Scientist: The target is an integrase DNA-binding domain-containing protein from Bradyrhizobium.

Target sequence: MNHKGVEYTVATTATPGVWKWQFRIGNEVKTGKTETRINLLAIRRVQLRIDRELKARAIELRSSTDIQAGR

Starting nanobody: QVKLEESGGGLVQAGGSLRLSCAASERLSSTYLRAWFRQAPGAEREFVAVIEWEGGRTYYADSVKGRFTISRDNAKVTVYLQMNNLKREDTAVYFCAVVDALRFNLDADDVDYWGQGTQVTVSS

Computed backbone of the complex, before any changes:
Amino acid sequence: MNHKGVEYTVATTATPGVWKWQFRIGNEVKTGKTETRINLLAIRRVQLRIDRELKARAIELRSSTDIQAGR
Amino acid sequence: QVKLEESGGGLVQAGGSLRLSCAASERLSSTYLRAWFRQAPGAEREFVAVIEWEGGRTYYADSVKGRFTISRDNAKVTVYLQMNNLKREDTAVYFCAVVDALRFNLDADDVDYWGQGTQVTVSS
């Protein structure tokens, strides 16, 4: 599955209602679990995590560029 | 504050159809989902259906699957519930709801905003 250019997976586990997720962002692979009774919520929660990571990386790049440019 | 305005309820014969609408007073953050709940006389509010606003993914309670369809119109900030093949047990007050994707797990206690409700009565 792809969200804003980020590939991710969401899969069931042996524990009912628990989903494992994974996505690659840059050179990092992020993994985790989420607990919900429905696939829709498991997917949406991973997409929101990806959104948060993309925002954080954009802020970090801007700050690093500012320091390098002699701020 | 978000206001939810429901419409479309009424009296209908068993086997009939109704379409409920719920307009929101403003556009909501993408972290929210739109849902329908219902409350039959003497019962607690129970989940009916939910729609993901951005992706349009849907989920239904088993009791309504195949008969009810939730949909949305992004331009009107409105969610719909098409109810077909209505049964006496579908008689209830139907509530529009807004829920947070991070906390919602099909429970009425997870709802952030409620509409006022619209009565649906299914006769013989």

Colleague: Every structure and outcome here is a computational prediction, and none comes from an assay.

Scientist: Numbering sequentially along each chain, take p.Phe104Tyr in the nanobody's CDR3. The backbone of Phe104 hydrogen-bonds to target Arg45. What does adding a hydroxyl to its ring do?

Colleague: The variant ranks worse than the starting design, which remains the baseline. The calculation finds no reliable binding arrangement. Tyrosine keeps the same backbone groups, so the original contact doesn't explain the result.

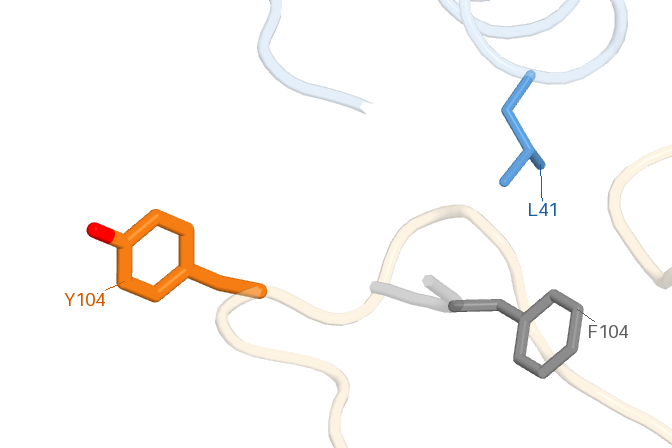
The p.Phe104Tyr variant is overlaid on the earlier pose near target Leu41, with the old side chain gray, the new one orange and target residues blue. Each close-up shows one of several predicted models, with close polar atoms joined by dashes; a bond that most other predictions lack is treated as absent in the text.

Scientist: What about p.Leu33Phe + p.Ala101Val? Leu33 in CDR1 rests against target Leu41, while Ala101 in CDR3 hydrogen-bonds through its backbone to target Arg45.

Colleague: Predicted binding is weaker, so the baseline stays. No dependable model of the complex emerges. Both changes add hydrophobic bulk, and either might crowd the target's helix, but this pair can't separate their effects.

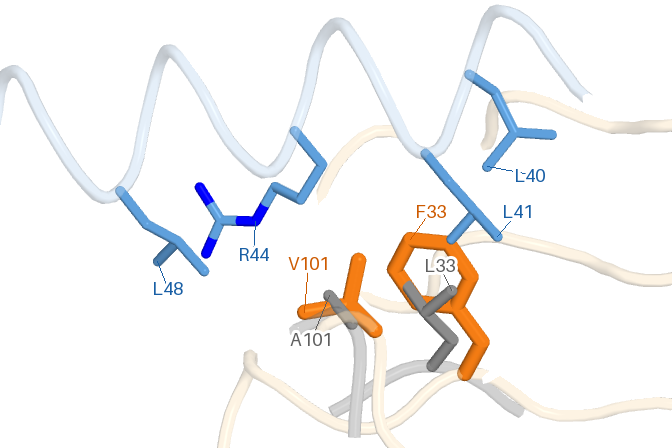
The p.Leu33Phe + p.Ala101Val changes are shown with target Leu40, Leu41, Arg44 and Leu48.

Scientist: Consider p.Ser30Asp + p.Asn105Ser. Ser30 in CDR1 hydrogen-bonds to target Arg44, and Asn105 in CDR3 does so to Thr36 and Arg37 in a target loop.

Colleague: The calculation disfavors the pair and leaves the placement of the nanobody uncertain. Serine may be too short to reach the loop as asparagine does, or aspartate may disturb CDR1. Neither change is kept.

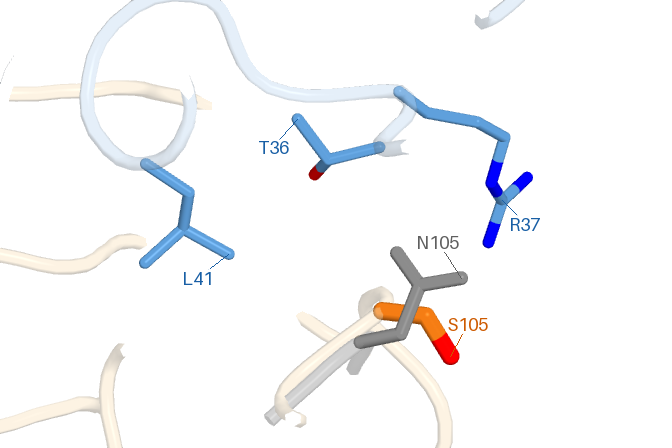
The p.Asn105Ser change is shown with target Thr36, Arg37 and Leu41.

Scientist: Thr31 in CDR1 lies against target Leu48. How does p.Thr31Phe fare?

Colleague: It ranks below the baseline, with no trustworthy bound structure. An aromatic ring can pair well with leucine, but only if it has room. The small threonine may already fill the space beside this helix.

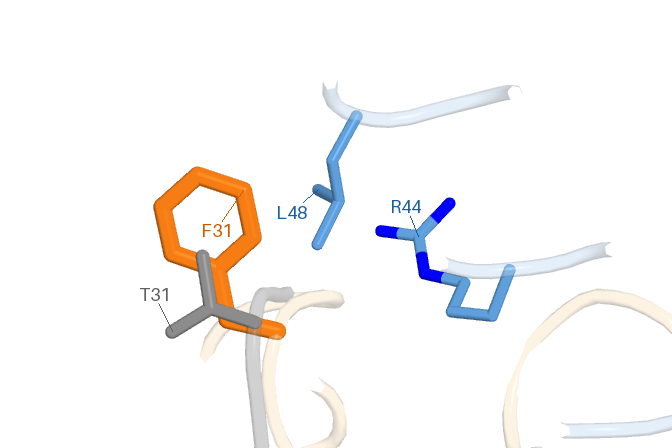
The p.Thr31Phe change is shown with target Arg44 and Leu48.

Scientist: And p.Tyr59Met in CDR2, where the tyrosine sits against target Ile38?

Colleague: Predicted binding weakens, and the model can't settle on a binding mode. Methionine is hydrophobic but flexible, and may cover the isoleucine less well than a flat, rigid ring. Tyr59 stays.

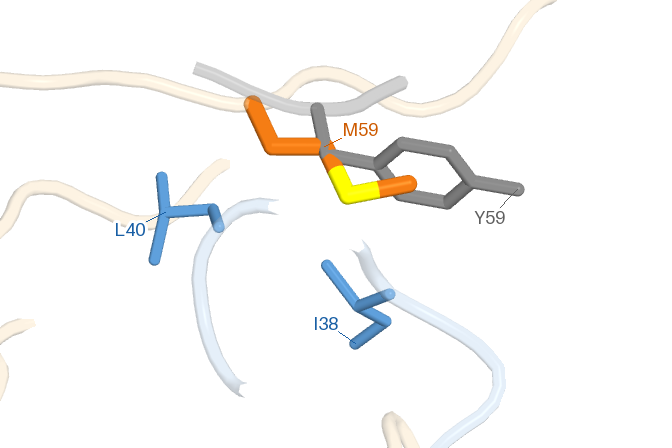
The p.Tyr59Met change is shown with target Ile38 and Leu40.

Scientist: Take p.Ala101Val + p.Asn105Asp. Ala101 has its backbone bond to target Arg45, and Asn105 its hydrogen bonds to target Thr36 and Arg37.

Colleague: This variant is favored by the calculation and becomes the baseline. Val101 keeps the backbone bond and now nestles against target Arg44, Arg45 and Leu48. Asp105 preserves the hydrogen bonds to the loop, fits closely against Thr36 and Arg37, and forms a salt bridge with Arg37.

Both changes are plausible contributors. Valine adds a little nonpolar surface against leucine and the arginines' hydrocarbon stems, while aspartate supplies a complementary charge in nearly the shape of asparagine. Their shares can't be separated here.

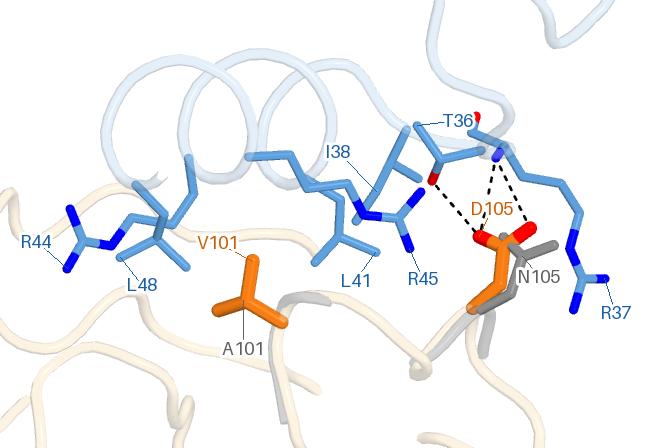
The p.Ala101Val + p.Asn105Asp changes are shown with target Thr36, Arg37, Arg44, Arg45 and Leu48.

Scientist: From that baseline, what about p.Glu54Asp + p.Phe104Leu? Glu54 in CDR2 only grazes target Arg44, and Phe104 bonds to target Arg45 through its backbone.

Colleague: The pair ranks far worse and yields no credible complex, so it is dropped. Shortening the acid could take it out of the arginine's reach, and losing the ring could alter the shape of CDR3. Either might be responsible.

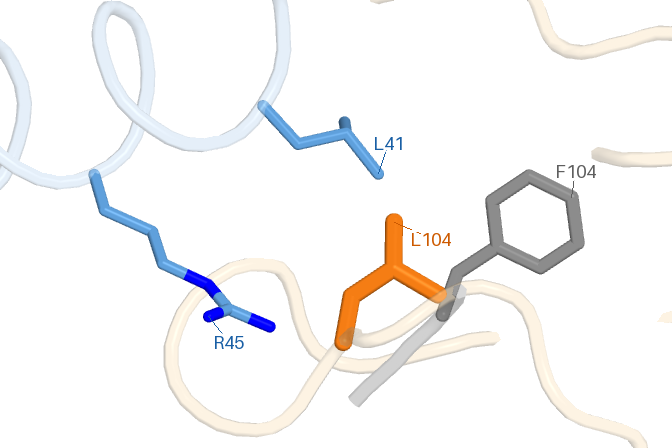
The p.Phe104Leu change is shown with target Leu41 and Arg45.

Scientist: What does p.Leu33Phe do alone? In this baseline, Leu33 makes only light contact with target Leu40 and Leu41.

Colleague: It is disfavored, again without a reliable arrangement, and Leu33 stays. Light contact evidently needn't mean there is space for a ring. This change could also account for the earlier result when it accompanied p.Ala101Val, which shows how one change can mask another.

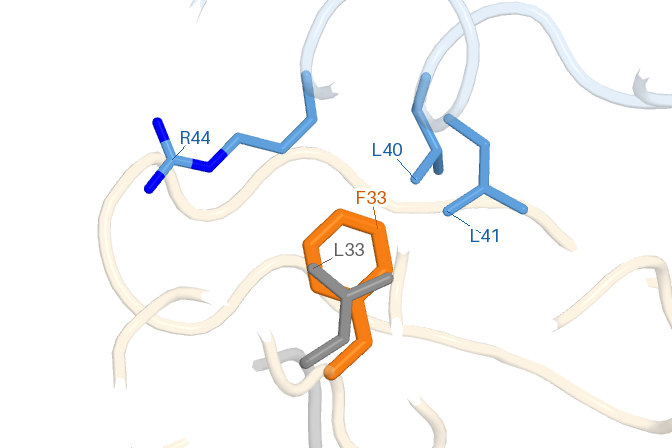
The p.Leu33Phe change is shown with target Leu40, Leu41 and Arg44.

Scientist: Now p.Glu52Asp in CDR2. The glutamate lies against target Leu40 and Arg44.

Colleague: Predicted binding is much stronger, and this becomes the baseline, with Val101 and Asp105 carried along. Asp52 still touches Leu40 and now makes a salt bridge with Arg44. The charge is unchanged, so the likely gain is geometric: a side chain one methylene shorter seems to put the carboxylate where the arginine can pair with it.

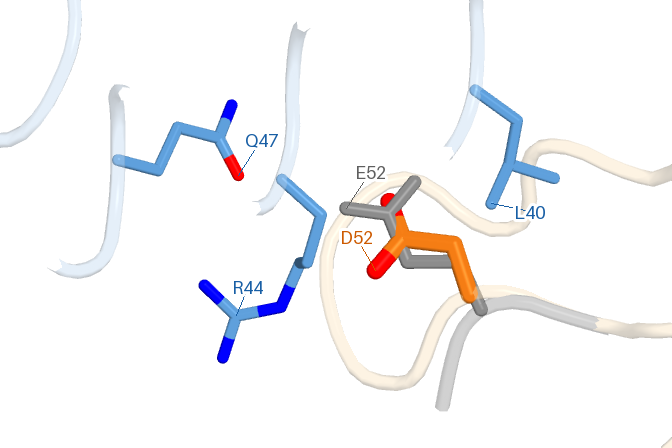
The p.Glu52Asp change is shown with target Leu40, Arg44 and Gln47.

Scientist: How about p.Val50Pro + p.Val101Ala? Val50 in CDR2 just brushes target Ile38 and Leu40. Val101 contacts target Arg44, Arg45 and Leu48.

Colleague: The calculation strongly disfavors it and can't place the nanobody with any certainty. Alanine presumably gives up valine's close fit, while proline removes a backbone amide hydrogen and could distort the start of CDR2. With both changed, this doesn't establish the value of Val101. Both valines stay.

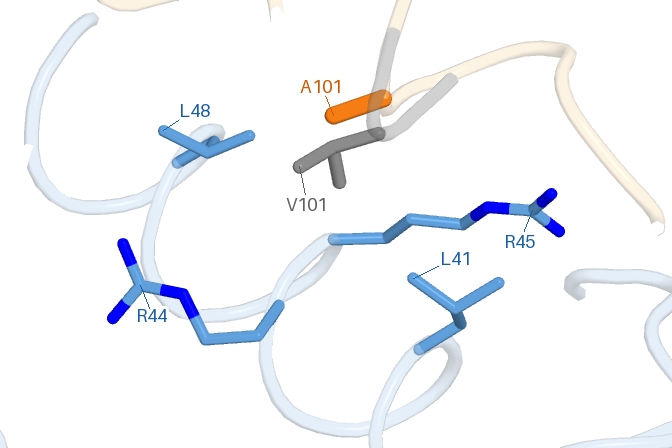
The p.Val101Ala change is shown with target Leu41, Arg44, Arg45 and Leu48.

Scientist: Consider p.Asp52Tyr + p.Phe104His. Asp52 touches target Leu40 and pairs with Arg44, while Phe104 has the backbone bond to target Arg45.

Colleague: Predicted binding is far weaker, no convincing structure results, and the baseline holds. Tyrosine can't form the salt bridge and is bulky for a site that suits aspartate. Histidine puts a smaller, more polar ring at 104, so it may contribute too.

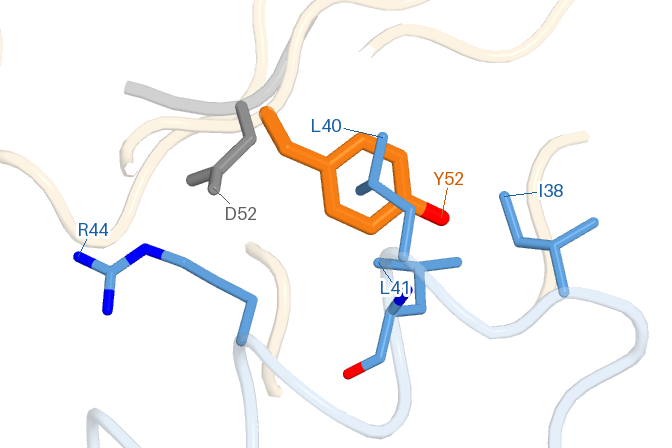
The variant carrying p.Asp52Tyr is overlaid on the earlier pose, with target Ile38, Leu40, Leu41 and Arg44.

Scientist: And p.Phe104Pro by itself, at that same backbone contact with target Arg45?

Colleague: It ranks far below the baseline, with the binding mode unresolved. Proline restricts the backbone and can't donate a hydrogen bond. Yet variants with tyrosine, leucine or histidine here also lose ground, though the latter two carry other changes. Perhaps phenylalanine's particular shape supports the loop, but its contact with the target doesn't show why.

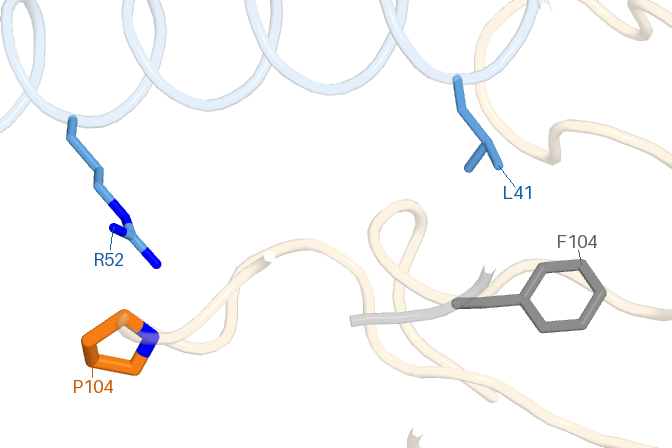
The p.Phe104Pro variant is overlaid on the earlier pose, with target Leu41 and Arg52.

Scientist: What about p.Ser30Asp + p.Leu33Ser in CDR1? Ser30 now bonds to target Arg44 through its backbone, and Leu33 skims target Leu40, Leu41 and Arg44.

Colleague: This is heavily disfavored and gives no dependable complex, so neither change is kept. Since phenylalanine at 33 is also disfavored, that site may need a medium-sized hydrophobic residue. Asp30 appears only alongside other changes, so its own effect is unknown, but an acid near an arginine is no guarantee of improvement.

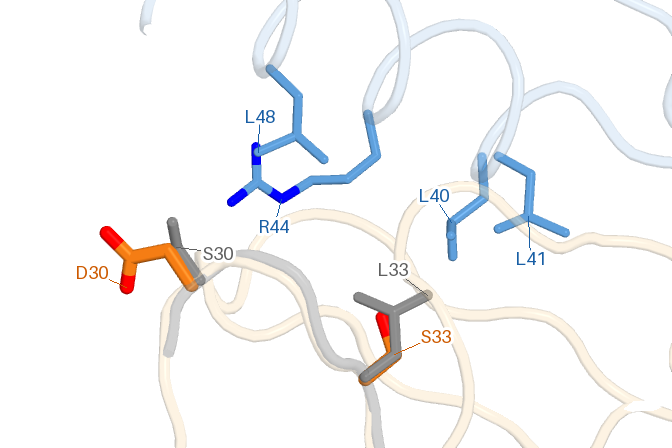
The p.Ser30Asp + p.Leu33Ser variant is overlaid on the earlier pose, with target Leu40, Leu41, Arg44 and Leu48.

Scientist: Take p.Arg57Trp + p.Val101Ile. Arg57 in CDR2 lies along target Leu40 and Ile43, and Val101 against target Arg44, Arg45 and Leu48.

Colleague: The variant ranks much worse, and the baseline is unchanged. Trp57 touches target Ile38, Leu40 and Leu41 but leaves Ile43. Ile101 keeps valine's contacts and reaches Leu41 as well. Meanwhile, the nanobody's Asp52 loses contact with Leu40. The added bulk may shift a well-fitted interface, though neither change can be singled out.

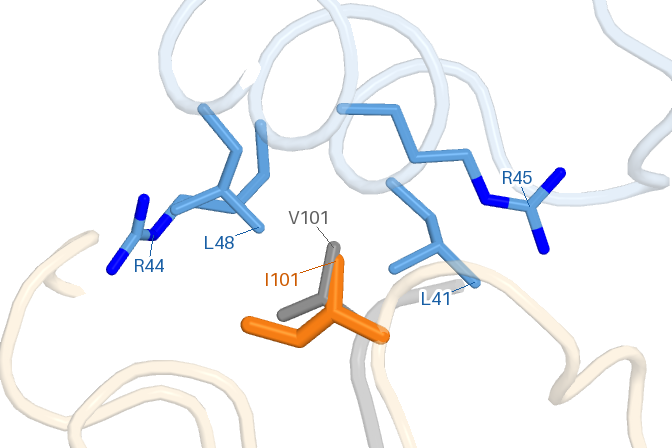
The p.Val101Ile change is shown with target Leu41, Arg44, Arg45 and Leu48.

Scientist: What happens with p.Asp105Gln? The aspartate hydrogen-bonds to target Thr36 and Arg37 and forms the salt bridge with Arg37.

Colleague: Predicted binding drops sharply, so Asp105 stays. Gln105 keeps a backbone bond to Arg37 and reaches the backbone of target Glu35, but the salt bridge and the Thr36 contacts disappear. Glutamine is both neutral and longer. Together with the asparagine and serine variants, this suggests the loop prefers a short, negatively charged partner.

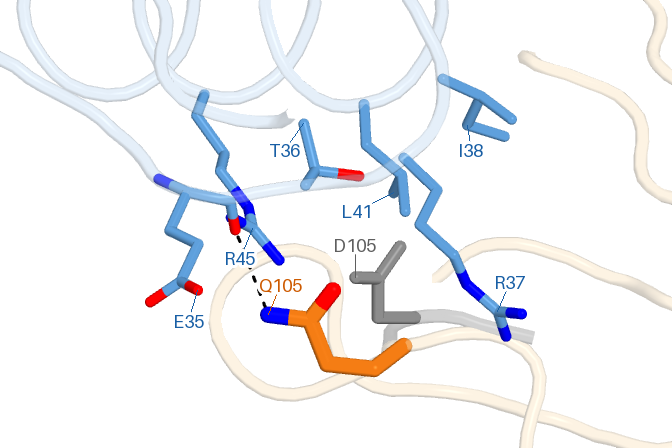
The p.Asp105Gln change is shown with target Glu35, Thr36, Arg37 and Ile38.

Scientist: And p.Ser30Thr + p.Leu106Phe? Ser30 has its backbone bond to target Arg44, and Leu106 in CDR3 sits against target Arg37 and Ile38.

Colleague: The calculation disfavors this by a wide margin. Thr30 gains a hydrogen bond to Arg44, and Phe106 extends its contacts to target Leu41. Elsewhere, however, the nanobody's Thr31 loses target Leu48, and Asp105 loses its hydrogen bond and close fit with target Thr36. One or both larger side chains may displace their neighbors, costing more than the new contacts provide. The baseline stands.

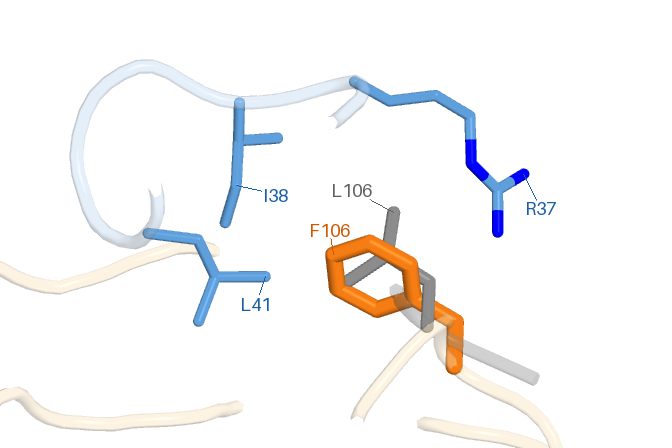
The p.Leu106Phe change is shown with target Arg37, Ile38 and Leu41.

Scientist: Which design comes out best overall?

Colleague: The one carrying p.Glu52Asp + p.Ala101Val + p.Asn105Asp. It ranks far better than the start, although its predicted interface is only moderately confident.

Final nanobody: QVKLEESGGGLVQAGGSLRLSCAASERLSSTYLRAWFRQAPGAEREFVAVIDWEGGRTYYADSVKGRFTISRDNAKVTVYLQMNNLKREDTAVYFCAVVDVLRFDLDADDVDYWGQGTQVTVSS

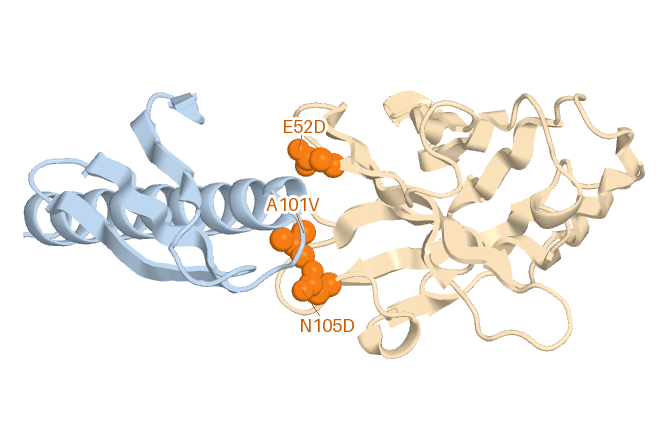
The whole final complex is shown with the target pale blue, the nanobody pale orange and the side chains that differ from the start as orange spheres.

Scientist: So what does this target want from a binder?

Colleague: The predictions favor short acids positioned to meet its arginines: the nanobody's Asp52 at target Arg44, and Asp105 at target Thr36 and Arg37. Asp107 also forms a salt bridge with Arg37 in the final model. The backbones of nanobody residues 101, 102 and 104 hold target Arg45, and that of Ser30 holds Arg44.

Around those polar contacts, the predictions favor a snug fit with modest bulk. The nanobody's Val101 and small Thr31 meet target Leu48, Leu106 and aromatic Tyr59 cover target Ile38, and the long Arg57 lies along target Leu40 and Ile43. Leu33 and Phe104 are best kept, despite their sparse contacts.

The calculation argues against large rings at 31 and 33, a longer neutral residue at 105 and proline at 104. It also cautions against extra bulk at 57 or 106, or going beyond valine at 101, though that evidence comes only from paired changes. New contacts appear to help only when the existing fit survives.